The target is a universal stress protein from Pseudomonadota.

Target sequence: MTKSILCAVDVQQVDDTKVLETADKLARLDGAQLDVITVVPSAGINLVASYFDENFQGQMVAETQKKLVEKVSSVLGAERNSEIRHLVATGSIYEEILEVAKKTGADLIVIGAHQPHLSEFLLGPNAARVVRHSKCSVYVVRN

Starting binder sequence: SPPKFNKLERESLFRAFTIVLKRKMTEKKIEKIARIILHVRGDKINDKNIKKVMEIVREMHELVKGKTLDEAVKKLKEKGYYDYIFKNQ

The two are predicted to dock like this:
Amino acid sequence: MTKSILCAVDVQQVDDTKVLETADKLARLDGAQLDVITVVPSAGINLVASYFDENFQGQMVAETQKKLVEKVSSVLGAERNSEIRHLVATGSIYEEILEVAKKTGADLIVIGAHQPHLSEFLLGPNAARVVRHSKCSVYVVRN
Amino acid sequence: SPPKFNKLERESLFRAFTIVLKRKMTEKKIEKIARIILHVRGDKINDKNIKKVMEIVREMHELVKGKTLDEAVKKLKEKGYYDYIFKNQ
């Protein structure tokens, strides 16, 4: 019986509708808590941060949080959105997904397959790494 | 050799650049941004290239003043600055 689901999305992509809908359906089946995470990749941000004394990471996180809340609300509706936790992390995408899954006690990770440039049959590098290293089940959504 | 960024990392880096570009600019900050751009492009970091890219940074700064983050990112991409910065990615 699933108690906690972590759904990973990219707030910059327009095609996360099926990922979110799938995670919501699975959460509703068992009455599981649905958490939605987006990860801001930190490699480039750390490079910029190393040169400046201003805290722009807080602004980046706040903007990302706003976009995440708006995306989930637009796909699942405002009432459902109010029941969902919205999580923003910074770092390596797959590592942060796995770390947050540990923190939330996720029984299932739901993630999109996305591989935009190579082959429709391959997983994107982050999805592949999540599948390889996850201790819980991973549901990979294809569009 | 220059660092390599995947698509999502490039988008995140570009948004971070845009945040910095929207803030108050000093000559020191303009030079710092120029050095980061040269590093990302894999160009030689010397005085000639730094001065050239500093002018480009000043252009970007003027384009983004007074805009929201999303408006600024869109404007810079429309003007070709995303493709300029990530030419060798």

All structures and binding effects described here are computed predictions, not measurements.

Round 1 tests I36→Y in the binder's second helix, where the isoleucine rests against target L47 and Y51. Predicted affinity is lower, and the starting design remains the incumbent, the best so far. The variant cannot be placed reliably on the target, so its contacts are unknown. An aromatic ring may be too bulky here.

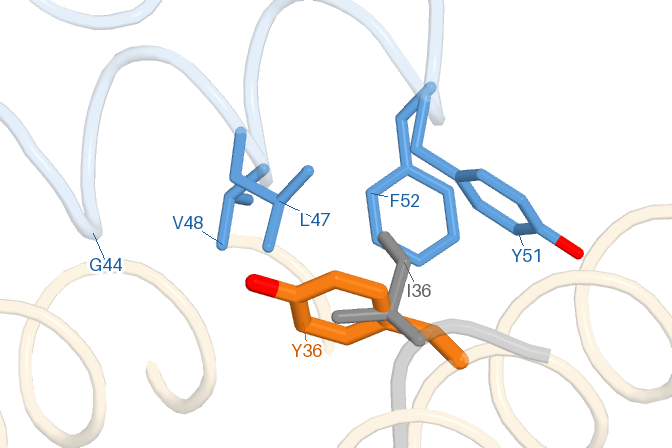
Binder I36→Y near target L47, V48 and Y51, with the old side chain in gray, the new one in orange and target residues in blue. These views use one predicted model apiece and draw its polar contacts as dashes; the description keeps to bonds found in a majority of the models.

Round 2 makes S12→Q in the binder's first helix. The serine touches target P41 and hydrogen-bonds to its backbone. The mutation is predicted to be deleterious and is dropped. Again no trustworthy binding geometry emerges, but glutamine is plausibly too long to reproduce serine's close approach to the backbone.

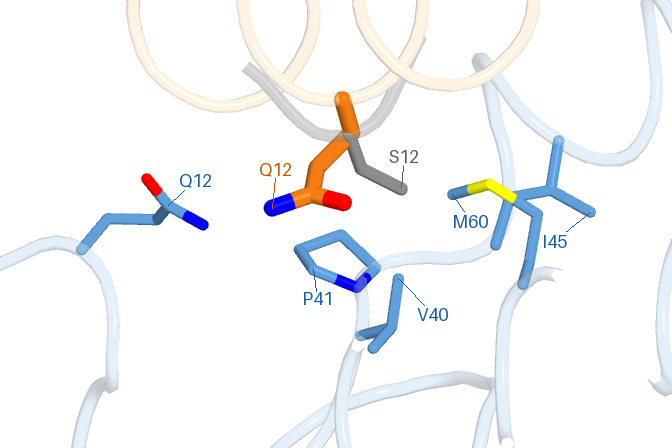
Binder S12→Q beside target V40, P41 and I45.

In round 3, K32→R alters a second-helix lysine that lies against target Y51 and F52 and hydrogen-bonds to the Y51 backbone. The variant ranks about level with the incumbent, so lysine stays. Arginine keeps both aromatic neighbors but loses the hydrogen bond, which suggests that this bond contributes little.

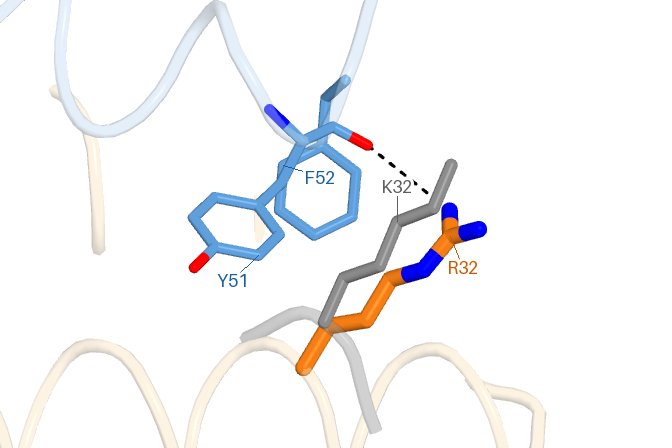
Binder K32→R next to target Y51 and F52.

Round 4 tries I36→L, returning to the isoleucine that meets target L47 and Y51. The predicted gain is large, and this variant becomes the incumbent. Leucine keeps both contacts and adds target V48. Elsewhere, binder S12 and A16 reach target I45 and binder L13 reaches target V48, although binder R23 and L69 lose contacts. Leucine branches one carbon farther from the backbone than isoleucine, which probably lets the same nonpolar volume fit this patch better.

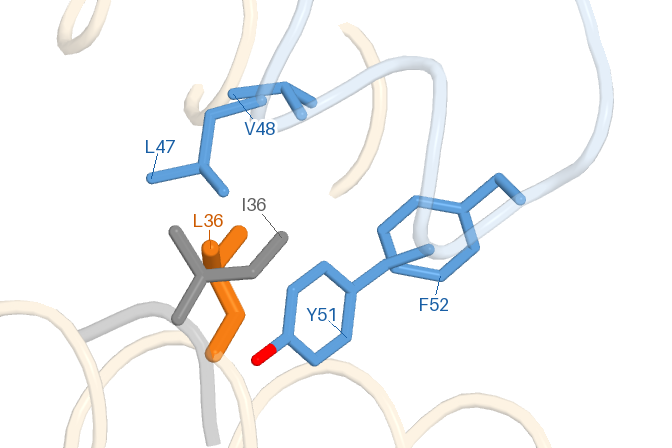
Binder I36→L among target L47, V48, Y51 and F52.

Round 5 introduces L8→Y in the first helix, where the leucine contacts target I93. The variant ranks higher, and the tyrosine is carried forward. It also contacts target I93, so no new partner explains the result. Its broad ring may simply cover that hydrophobic side chain more fully.

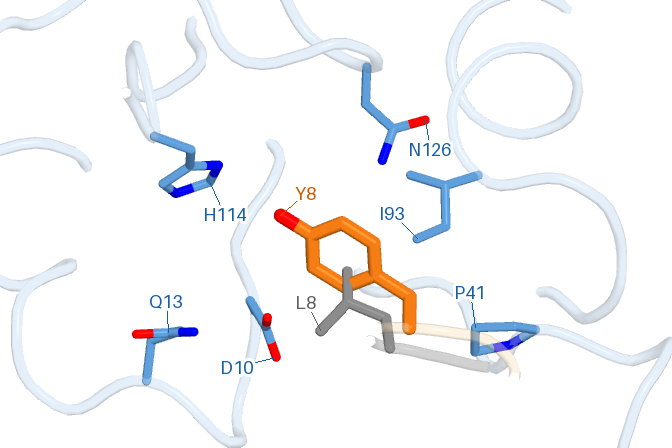
Binder L8→Y near target Q13, I93 and H114.

Round 6 combines E9→R and L36→M. Binder E9 touches target A43, while binder L36 sits against target L47, V48 and Y51. Predicted affinity is much lower, and neither mutation is kept. The arginine still meets target A43, but the methionine loses L47, and the binder's first helix gives up contacts with target I45. A flexible methionine may seat the binder less well, though the charge reversal at position 9 could also be responsible.

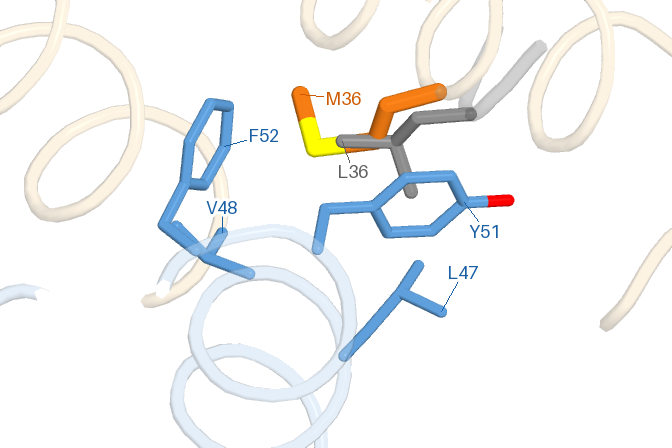
Binder L36→M with target L47, V48, Y51 and F52.

Round 7 moves to the binder's third helix with V53→E, replacing a valine that has no stable contact with the target. The mutation is predicted to be neutral and is not retained. Binder R15 picks up target M60, but the glutamate itself finds no partner, probably because it lies too far from the interface.

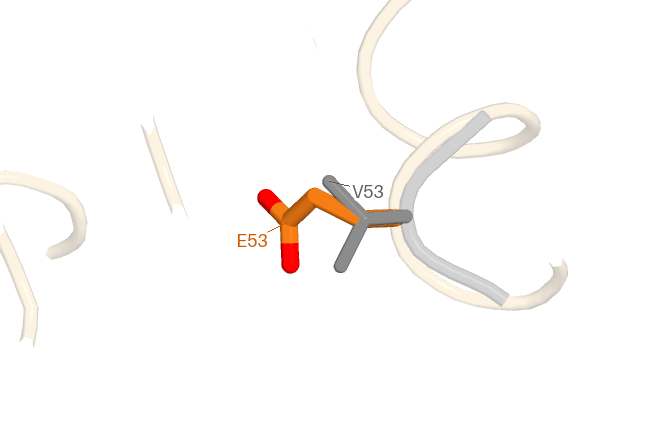
Binder V53→E, with no target residue near enough to be shown.

Round 8 pairs F5→L with S12→W. Binder F5, in the loop before the first helix, covers target A43, G44 and L47. Binder S12 hydrogen-bonds to the target's P41 backbone and touches P41 and I45. The result is a predicted loss, and the incumbent stands. Tryptophan spreads across target Q12, V40, P41, I45 and M60 without the hydrogen bond, while leucine only grazes A43. Either mutation could be at fault, but touching more residues evidently does not guarantee a better design.

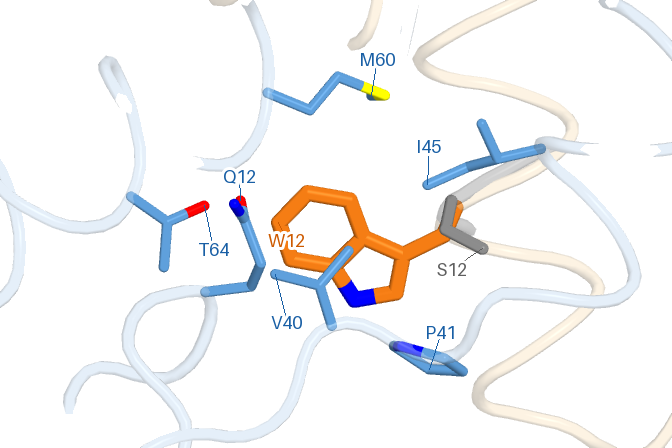
Binder S12→W amid target Q12, V40, P41, I45 and M60.

In round 9, L36→R replaces the leucine lying against target L47, V48 and Y51. The variant ranks far lower and is discarded. Arginine instead hydrogen-bonds to the target's Y51 backbone and leans on F52. The whole binder shifts, with its F5 and E9 leaving target A43. The likely cause is the cost of burying a charge in a nonpolar patch.

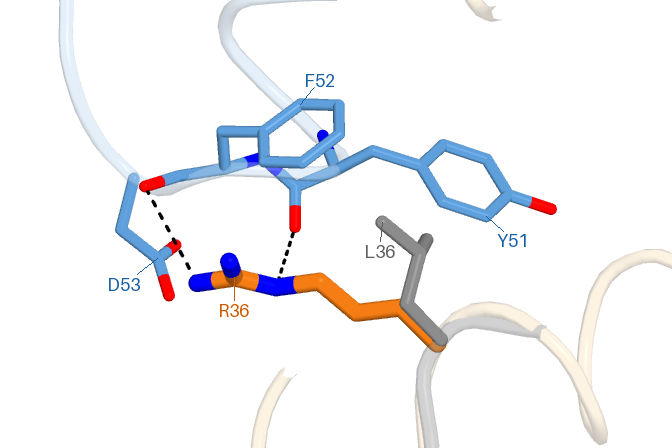
Binder L36→R near target Y51, F52 and D53, with the old binder superimposed on the new pose.

Round 10 tests P3→A near the binder's N terminus, where the proline just brushes target L47. Predicted affinity is essentially unchanged, and proline stays. Alanine makes no lasting target contact, consistent with a position at the fringe of the interface.

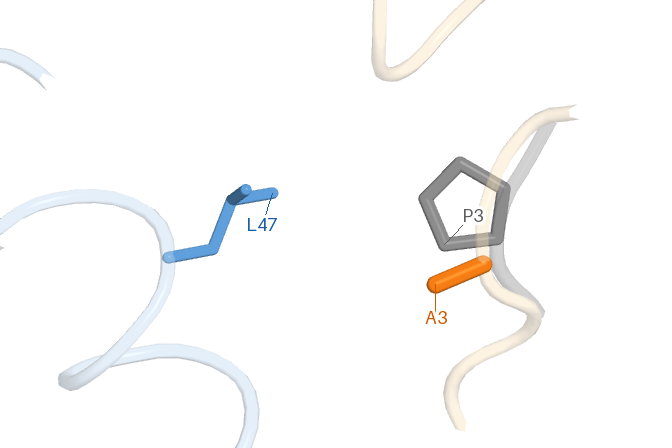
Binder P3→A near target L47.

Round 11 makes L69→Y in the fourth helix, at a leucine in marginal contact with target E63. There is no clear predicted gain or loss, so the incumbent holds. Tyrosine settles against target E63, and binder Y8 gains a hydrogen bond to target H114, but binder R15 loses its salt bridge to E63. These changes may roughly cancel.

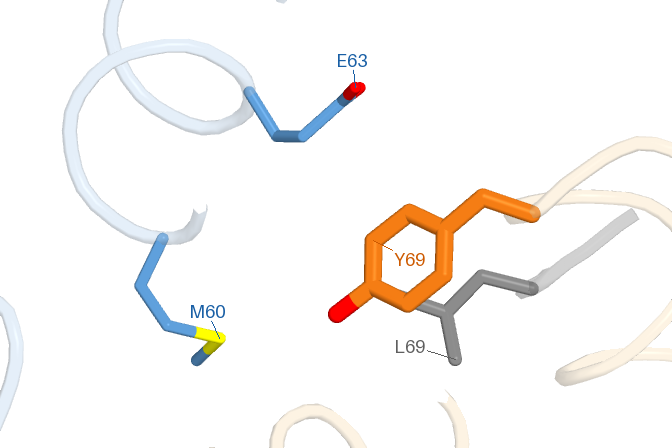
Binder L69→Y beside target M60 and E63.

Round 12 brings together L13→M and I33→A. Binder L13, in the first helix, contacts target G44 and V48, and binder I33, in the second, contacts target F52. The pair is predicted to be beneficial, and both mutations enter the incumbent. Each new residue keeps its predecessor's partners. Binder E9, E11 and R15 gain contacts with target P41, Q12 and M60 respectively, while the R15 salt bridge to target E63 and the contact of binder A16 with target I45 disappear. The helices may settle differently against the target, but neither mutation can be credited alone.

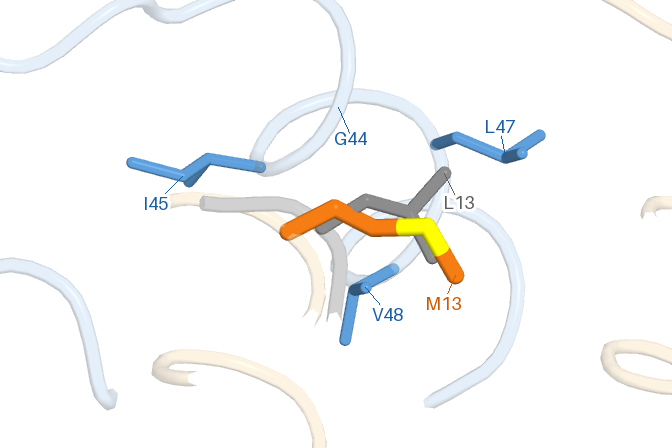
Binder L13→M facing target G44, I45, L47 and V48.

Round 13 combines S12→I and R23→N. The serine touches target I45 and holds the backbone of P41. The arginine, in the loop after the first helix, forms a salt bridge with target E54, lies against F56, and hydrogen-bonds to Q59 and the N55 backbone. A large predicted loss follows, and both are rejected. Isoleucine touches target V40, P41, I45 and M60, but its side chain cannot hydrogen-bond. Asparagine reaches only target E54, with a hydrogen bond in place of the salt bridge. Disrupting two polar anchors probably explains the drop, though their shares cannot be separated.

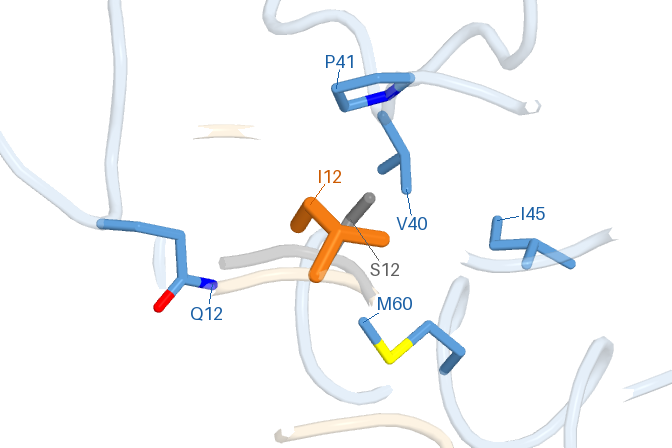
Binder S12→I among target V40, P41, I45 and M60.

In round 14, A16→I changes a first-helix alanine that faces target V48, F56 and M60. The mutation is predicted to be strongly deleterious, and alanine stays. Isoleucine keeps those partners and adds target I45, but binder S12 loses I45, binder E11 loses target Q12, and binder F17 loses target F52. The branched side chain seems to act as a wedge, lifting its neighbors away.

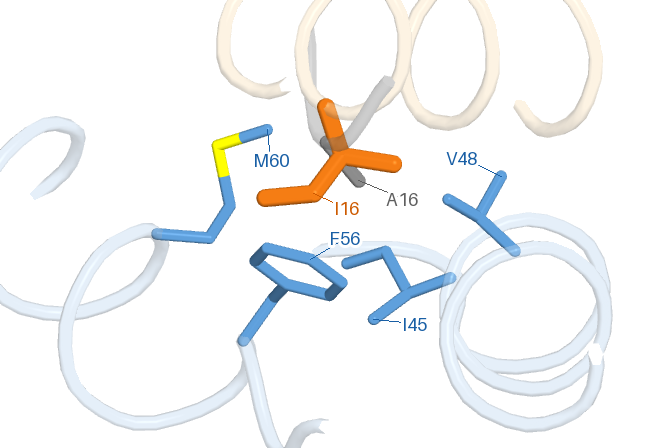
Binder A16→I surrounded by target I45, V48, F56 and M60.

Round 15 tries P3→E at the loop proline that skims target L47. The variant ranks alongside the incumbent and is not adopted. Like alanine, glutamate forms no persistent contact, so the target appears largely indifferent to this side chain.

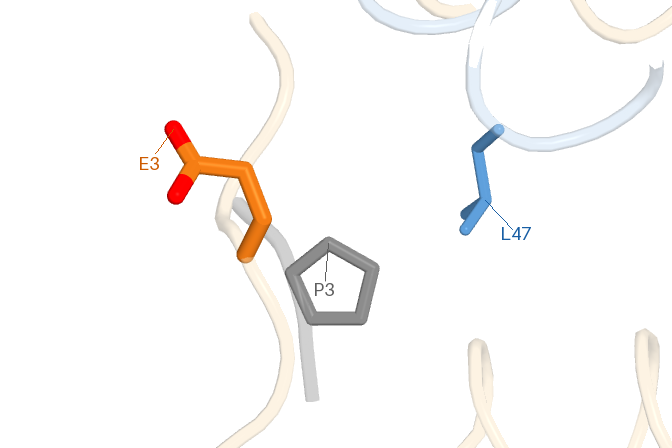
Binder P3→E near target L47.

Round 16 makes E11→I in the first helix, where the glutamate lies along target Q12 and Q13. The predicted effect is neutral, leaving the incumbent in place. Isoleucine touches the same glutamines, and binder A16 regains target I45. The negative charge is apparently dispensable here.

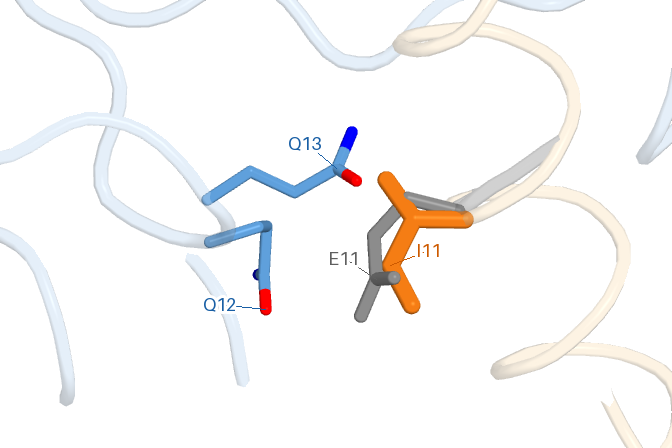
Binder E11→I alongside target Q12 and Q13.

Round 17 tests V20→I at a first-helix valine that contacts target F52 and F56. Predicted affinity is about the same, and valine is retained. Isoleucine keeps both rings and reaches target E54, while binder I19 loses target F56. The extra carbon may merely redistribute the packing.

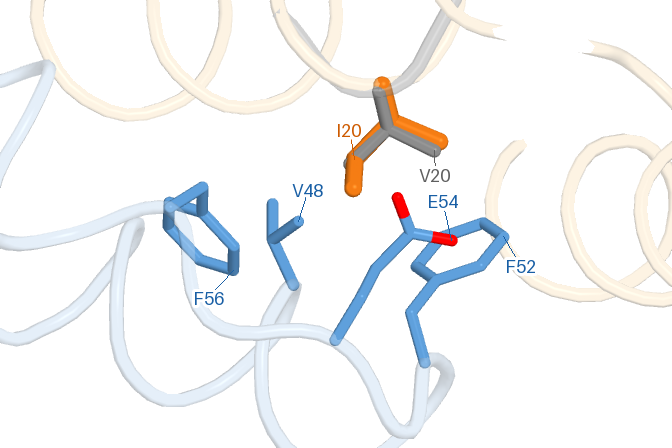
Binder V20→I with target F52, E54 and F56.

In round 18, A16→E replaces the alanine set against target V48, F56 and M60. The variant ranks lower and is set aside. Glutamate contacts target I45, V48 and F56 and hydrogen-bonds to the F56 backbone, but it no longer touches M60. Binder R15 also loses target M60 and its hydrogen bond to target Q12. As with isoleucine, a larger residue appears to displace its neighbors, and here it also brings charge into nonpolar surroundings.

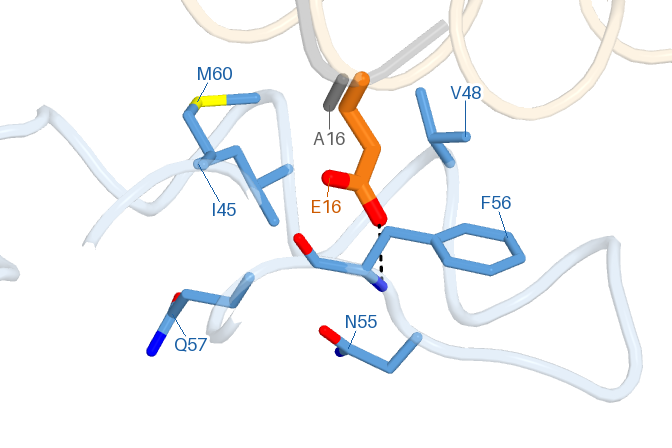
Binder A16→E among target I45, V48, F56 and M60.

The best design overall is the incumbent from round 12, which carries L8→Y, L13→M, I33→A and I36→L. It ranks far higher than the start, and its interface is predicted with confidence.

Final binder sequence: SPPKFNKYERESMFRAFTIVLKRKMTEKKIEKAARLILHVRGDKINDKNIKKVMEIVREMHELVKGKTLDEAVKKLKEKGYYDYIFKNQ

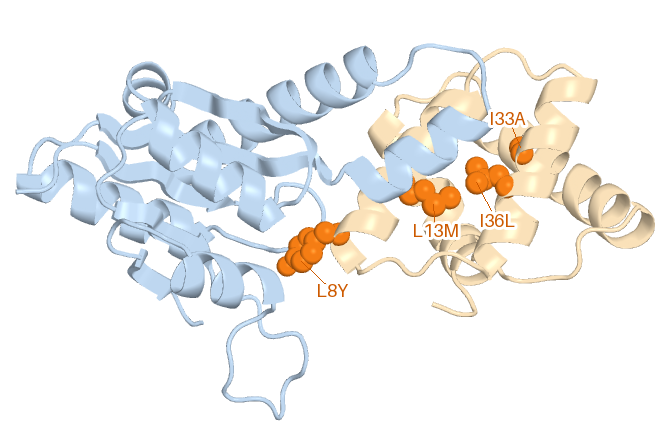
The final complex, with the target in pale blue, the binder in pale orange and the side chains that differ from the start as orange spheres.

The predictions favor a binder that closely fits the target's hydrophobic surface of I45, L47, V48, Y51, F52, F56 and M60. The clearest preference is for leucine at binder position 36, where it spans target L47, V48 and Y51. Isoleucine, tyrosine and arginine all rank lower there, as does methionine when paired with E9→R. At binder position 8, tyrosine is favored over leucine against target I93, and in the final model it also hydrogen-bonds to target H114. Binder M13 and A33 are favored as a pair.

The models also favor keeping two binder positions small: alanine at 16, beneath target V48, F56 and M60, and serine at 12, hydrogen-bonded to the target's P41 backbone. Binder F5, over target A43, G44 and L47, and binder R23, paired with target E54, are prudent to keep, although each is changed only together with position 12. The substitutions tried at binder positions 3, 11, 20, 32, 53 and 69 are predicted to be neutral. What the predictions disfavor is charge or aromatic bulk at 36 and larger side chains at 12 or 16, even when those side chains touch more of the target.